Designing a minibinder against a bacterial GNAT family acetyltransferase

The target is a bacterial GNAT family acetyltransferase with the sequence: MESDLYLETDRLIIRNHRLDDWEDLYEYLSIPEIYRFEPGKPLTREEAKIINRQRCESDVFLVVELKQKQKMIGHLYTARLKPDVFMTWELGYIFHPLYQNRGYCSEAAAAYCRYAFTTLRAHKVTAFCNPLNAPSWKVLENIGMEREGHIRQKAFFRTDERGNPIWHDAYAYGILNPLHV

The starting minibinder has the sequence: MSEEISAEEKFQILKAYAKNSDKFNDLVREFLAEKGVGVAGSRGDIPTLMLQLSDDDWRELEEKLKKQ

This is the structural model for those sequences.
């Protein structure tokens, strides 16, 4: 018997994907603006159906549902980093543009960190963010993460017209389990 | 002339891939990078990026995966 993840905050539910989430997922992942700091291309409806179905079997993607509207407004990505013995999880998130700058992402990310520290027994939660993505790293600072580094030319998501990688930097953030320090 | 790969076929390949080892993840990451698509950090983006490959690239990747 599988147990579903269920976290509740004042305004949000954080849970596993369901098959009927694909329309809400499509609504924000089809918006070109989302991909300014993300790899890939806006999803088509068919791609959203396939990806949502795949995510229903995922242990690393979580829906963020706004209770008032019963609507998926974004997702968390969370994965335990290797080696497992270091008890470190990575956290990421993408939110629907119309639901950004309302404290929802901070509320969800903070709730996940509390869950990770109390239930998963995580020692550390870490995150990476493009320095140019100020809304995103402000969320990390708002939930109590500390900036641990600035990594030059960490990755690329795309190439230019000549086929050359378009490199971007990353800020590294982390928060240590308050029960361990 | 390219042959379309059905949505169900793509889903089954993604499902089988998601249960594979880190070795398969590394192979797919390298393939995507050769096609100009970088994957930072985590495996979370890989299924979406595979799905968005052209049909020709998808077939090429599938052949490489079969040889593992």
């Amino acid at each position: 018997m599988e147990s579903d993840l269920y976290l509740e905050t004042d305004r949000l539910i954080i849970r596993n994907h369901r098959l009927d989430d694909w329309e809400d997922l499509y609504e924000y992942l089809s918006i070109p603006e989302i991909y300014r700091f993300e790899p890939g291309k806006p999803l088509t409806r068919e791609e959203a159906k396939i990806i949502n179905r795949q995510r229903c079997e995922s242990d690393v993607f979580l829906v963020v549902e706004l209770k008032q509207k019963q609507k998926m407004i974004g997702h968390l990505y969370t994965a335990r980093l290797k080696p497992d013995v270091f008890m470190t999880w990575e956290l990421g998130y993408i939110f629907h543009p119309l639901y950004q700058n309302r404290g929802y992402c901070s509320e969800a990310a903070a709730a996940y960190c509390r869950y990770a520290f109390t239930t998963l027994r995580a020692h550390k939660v870490t995150a990476f963010c493009n320095p140019l993505n100020a809304p995103s790293w402000k969320v990390l600072e708002n939930i109590g993460m500390e900036r641990e580094g600035h990594i030059r030319q960490k990755a690329f998501f795309r190439t230019d017209e000549r086929g050359n990688p378009i490199w971007h930097d990353a800020y590294a953030y982390g928060i240590l389990n308050p029960l361990h320090v | 002339m390219s042959e379309e790969i059905s949505a169900e076929e793509k889903f089954q390949i993604l499902k089988a891939y998601a249960k594979n080892s880190d070795k398969f993840n590394d192979l797919v990451r390298e393939f995507l990078a050769e096609k100009g698509v970088g994957v930072a950090g985590s495996r979370g983006d890989i299924p979406t990026l595979m799905l968005q490959l052209s049909d020709d690239d998808w077939r090429e990747l599938e052949e490489k995966l079969k040889k593992q």

All structures and binding effects described here are predicted by computation, and none has been measured.

The first candidate is G38A+Q52R. Binder G38 lies in a loop, grazing target P39, F156 and F157. Q52, in helix 2, rests against target K41 and hydrogen bonds to its backbone and to target E47. Computed binding goes down sharply. A38 packs against both phenylalanines and R52 forms a salt bridge with E47, but the bond to the K41 backbone is gone. That loss may outweigh the gains, although either mutation could be responsible.

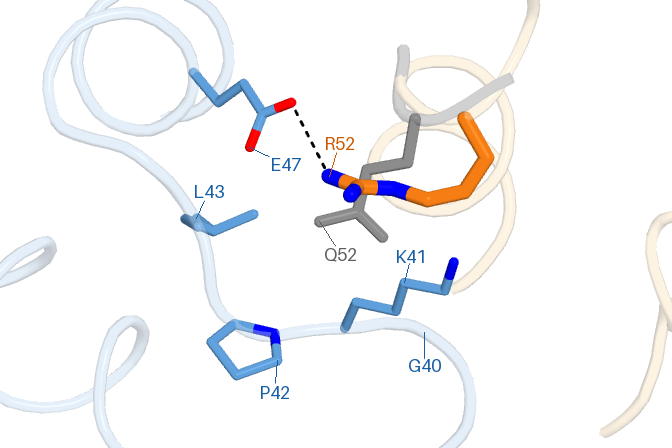
Q52R beside target K41 and E47, with the old side chain in gray, the new one in orange and target residues in blue. These views use one predicted model apiece and draw its polar contacts as dashes; the discussion ignores those that don't recur across predictions.

The starting sequence remains the working design, and Q52E alone swaps the same amide for a carboxylate. This is a poorer predicted binder. E52 still lies against target K41 but makes neither hydrogen bond. Glutamate cannot donate a hydrogen bond as glutamine does, and its charge probably repels target E47.

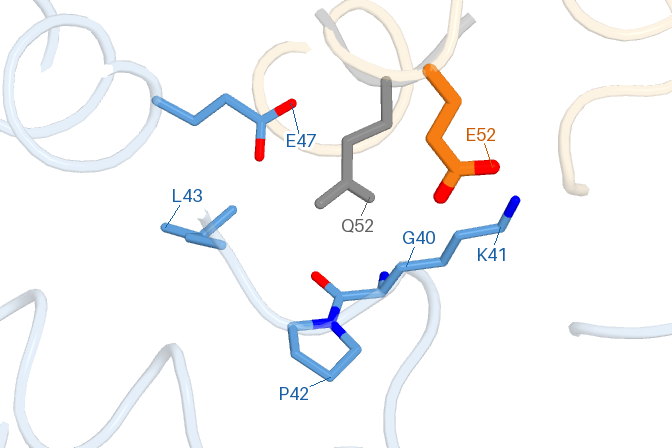
Q52E with target K41 and E47.

R43E+T48L alters a loop residue that grazes target Y77 and a helix 2 residue at the edge of target L43, I51 and R55. Computed binding is about the same, so neither mutation is kept. E43 stays marginal, while L48 packs against target L43 and binder L51 loses contact with target I51, perhaps an even trade.

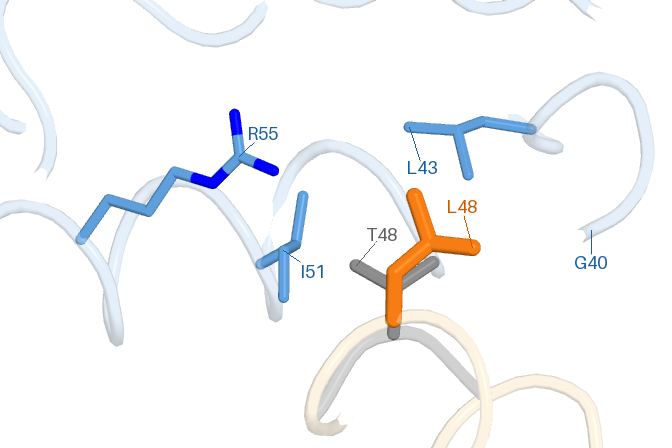
T48L among target L43, I51 and R55.

L49D replaces a helix 2 leucine that sits against target P39. The calculation strongly disfavors it. D49 hardly reaches the proline, and binder Q52 loses its hydrogen bond to target E47. A short, charged side chain is probably a poor cover for the nonpolar proline ring.

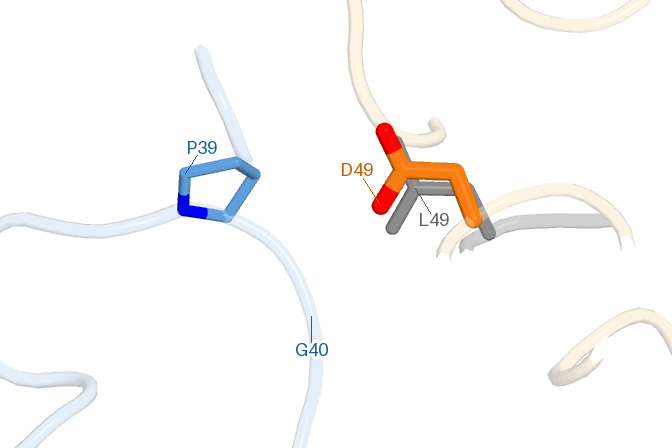
L49D next to target P39 and G40.

In F11R+A33E, both mutations fall in helix 1, where F11 lies across target R53 and Q54, and A33 brushes target F156. The pair is expected to hurt binding. R11 puts a positive charge beside R53, E33 has no lasting contact, and binder A7, E8 and K15 each lose an interaction. Repulsion from R53 plausibly unsettles the helix, though A33E may contribute.

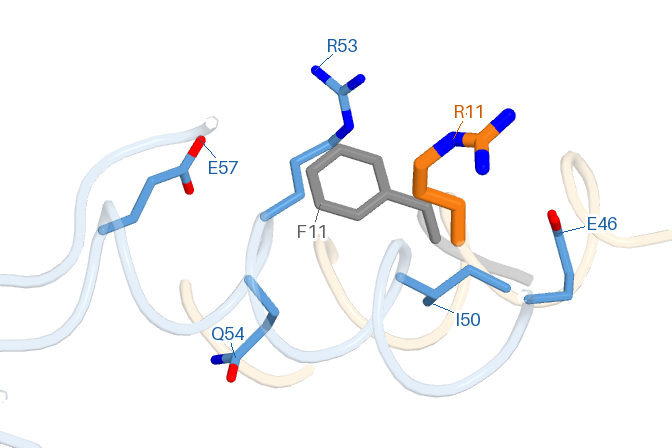
F11R with target R53, Q54 and E57.

G44R adds a side chain to a loop position that only skims target F61 and Y77. Computed binding goes up, and G44R enters the working design. R44 forms a salt bridge with target E38 and packs against both aromatic rings. Arginine seems suited to this site because it offers a long surface for packing and a positive tip for the acid.

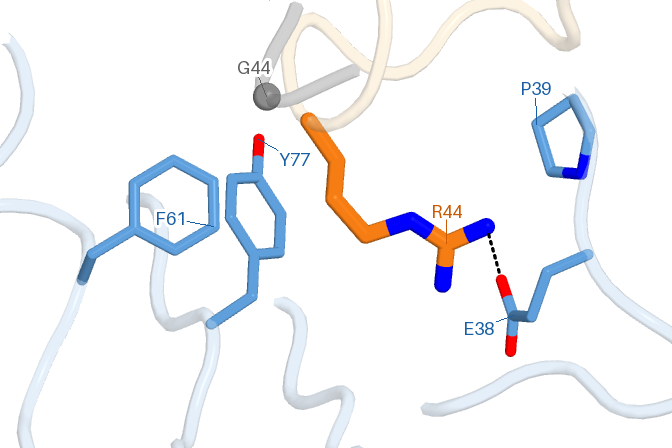
G44R with target E38, F61 and Y77.

T48A+Q52E returns to helix 2, where T48 lightly meets target L43, I51 and R55, and Q52 bonds to target K41 and E47. The result is a much poorer predicted binder. A48 only grazes I51, and E52 keeps the bond to the K41 backbone but lacks the one to E47. Two neighboring acids are again a likely cost, although the smaller side chain at position 48 may add to it.

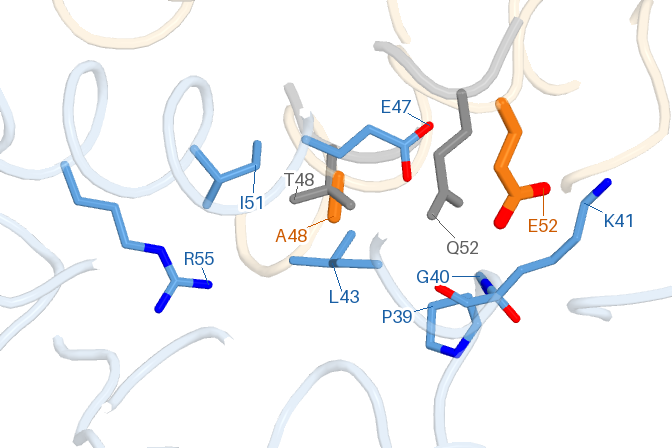
T48A+Q52E with target K41, E47 and I51.

A40S adds a hydroxyl to a loop alanine that, in the working design, is in slight contact with target A155 and F157. The mutation is disfavored by the calculation. S40 only brushes target P39 and F157, and binder G38 loses a backbone hydrogen bond with F157. A hydroxyl with no partner on the target may disturb the loop.

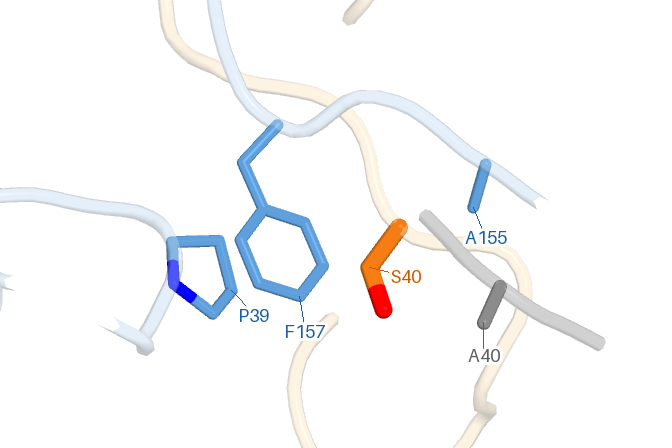
A40S near target P39, A155 and F157.

A40S+W58L combines the same loop mutation with replacement of a helix 3 tryptophan that has no stable target contact. This is a better predicted binder, and both mutations join G44R in the working design. S40 now hydrogen bonds to the backbone of target K154. Binder G38 shifts its backbone bond from target F157 to F156, and binder V39 settles against target P39 and F157. Only W58L separates this candidate from the previous one, so it makes the difference when serine is present. L58 has no steady target contact either, which suggests an indirect effect, perhaps on how the binder's fold presents the loop.

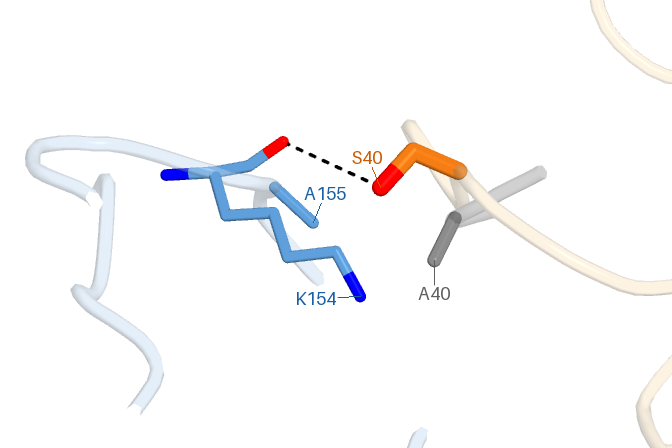
A40S near target K154 and A155.

V37L+S40A enlarges a loop valine at the fringe of target P39, F156 and F157, and removes the hydroxyl bonded to target K154. Predicted binding holds roughly level, and the working design stands. L37 remains peripheral, while A40 packs against K154. The serine's hydrogen bond therefore looks dispensable.

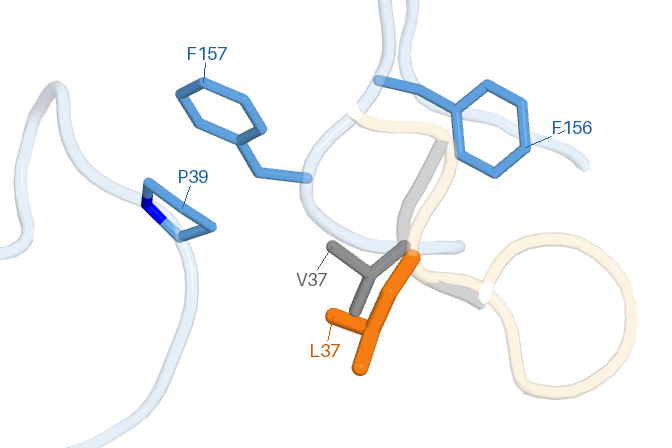
V37L with target P39, F156 and F157.

V37L+L49E pairs that loop mutation with an acid in place of the leucine covering target P39. Computed binding goes down steeply. E49 still reaches P39 and L37 grazes target F157, but binder V39 loses its packing and G38 its bond to target F156. Since V37L was tolerated alongside S40A and L49D was costly alone, the charge at position 49 is the likelier cause.

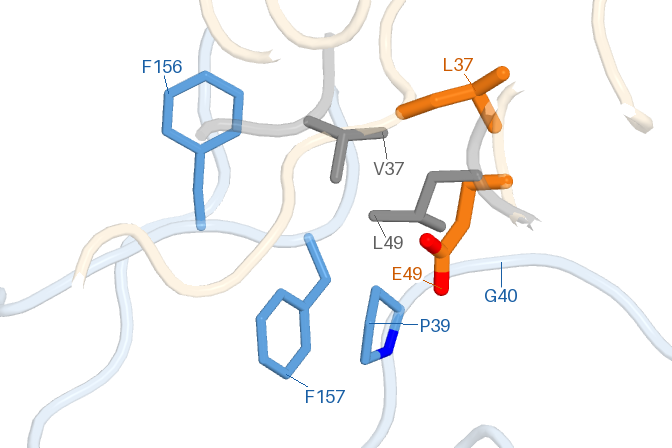
V37L+L49E with target P39, G40, F156 and F157.

K15Y+A33G changes the helix 1 lysine that forms a salt bridge with target E57 and the alanine that brushes target F156. The calculation finds little difference, and the pair is set aside. Y15 lies against E57 without the charge pairing, and G33 makes no lasting contact. Packing by the ring may compensate for the lost salt bridge.

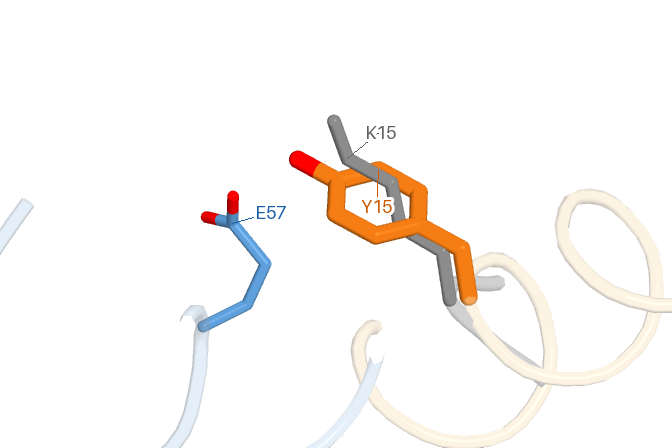
K15Y beside target E57.

K10E reverses the charge of a helix 1 residue that just reaches target I50. It is expected to hurt binding. E10 packs against I50, while binder V39 loses contact with target P39 and F157. That loss also accompanied the neutral K15Y+A33G, so repulsion from nearby target E46 may be the better explanation.

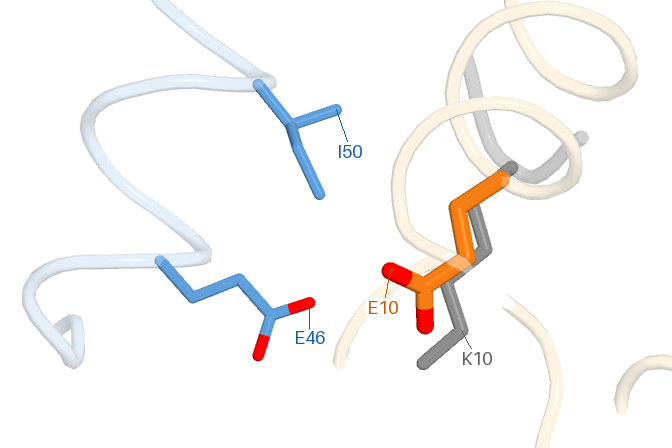
K10E beside target E46 and I50.

S40A+D45N alters two loop residues, the serine bonded to target K154 and an aspartate now paired with target R55. Computed binding is essentially unchanged, so the working design keeps S40 and D45. A40 has no steady contact, and N45 trades the salt bridge for packing against target P39. Neither polar interaction appears essential.

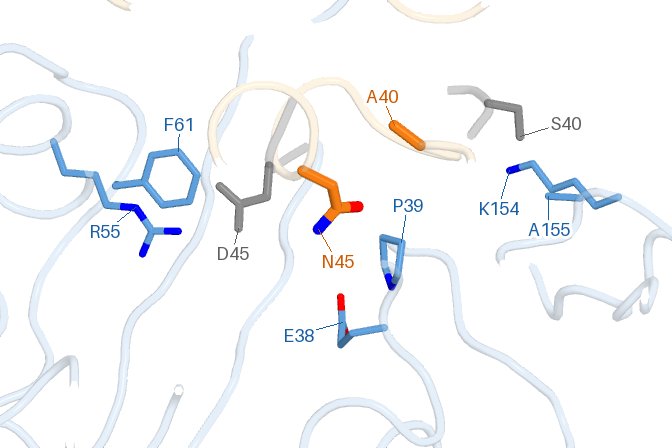
S40A+D45N with target P39, R55 and K154.

In helix 1, E8R+L14F replaces the glutamate paired with target R53 and a leucine that skims target I50, I51 and Q54. This candidate is heavily disfavored by the calculation. F14 packs against I50, but R8 finds no stable partner and binder K15 loses its hold on target E57. Reversing the charge opposite R53 is a likely cause, though the bulkier F14 could also displace the helix.

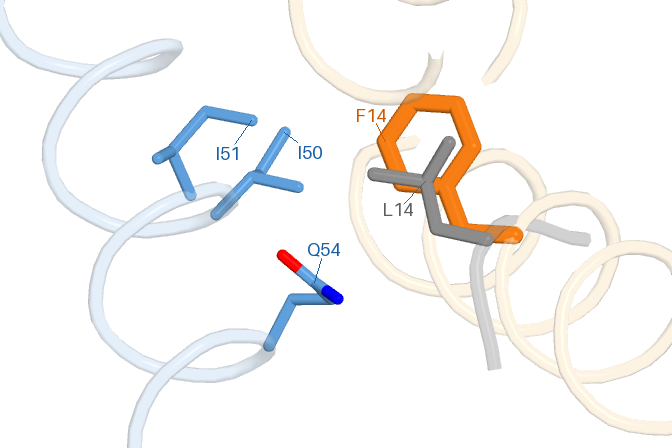
L14F with target I50, I51 and Q54.

R43P+I46V changes a loop residue whose backbone hydrogen bonds to target Y77 and a helix 2 residue with no steady target contact. Predicted binding stays about where it was, and neither mutation is adopted. P43 only grazes Y77, and V46 stays off the interface. A new salt bridge between binder K10 and target E46 may help offset the lost bond.

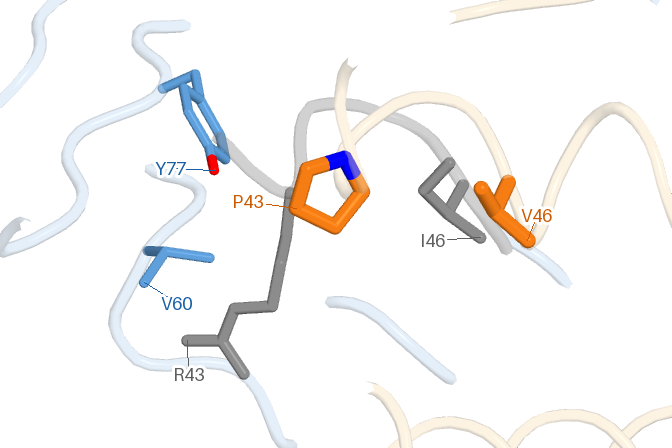
R43P+I46V with target V60 and Y77.

The best design overall carries A40S+G44R+W58L. It is a far better predicted binder than the start, and its interface is modelled with confidence. Its sequence is: MSEEISAEEKFQILKAYAKNSDKFNDLVREFLAEKGVGVSGSRRDIPTLMLQLSDDDLRELEEKLKKQ

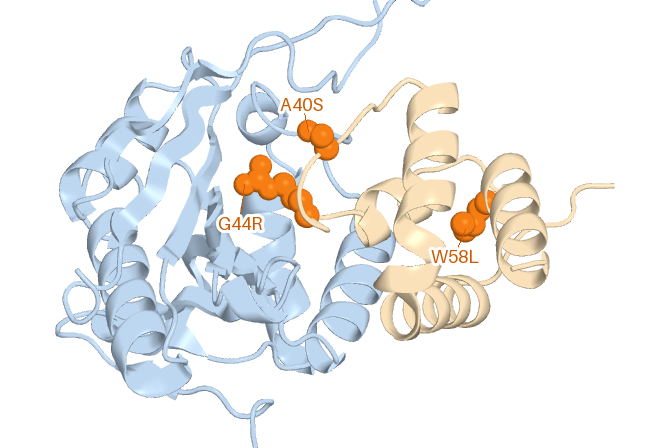
The whole final complex, with the target in pale blue, the binder in pale orange and the side chains that differ from the start as orange spheres.

The predictions favor a binder that meets this target with two helices and the loop between them. In helix 1, they favor an acid at position 8 opposite target R53 and phenylalanine at 11 across target R53 and Q54, while position 15 can meet target E57 with lysine or tyrosine. In helix 2, leucines at 49 and 51 cover target P39, I50 and I51, and glutamine at 52 supplies a neutral amide for target K41 and E47.

In the loop, the clearest predicted gain is arginine at 44, which reaches target E38 and Y77. Position 40 accepts serine or alanine when leucine occupies 58, away from the interface. The calculations argue against acids at binder positions 10, 49 and 52 and, less certainly because the evidence comes from paired mutations, against arginine at 8, 11 and 52.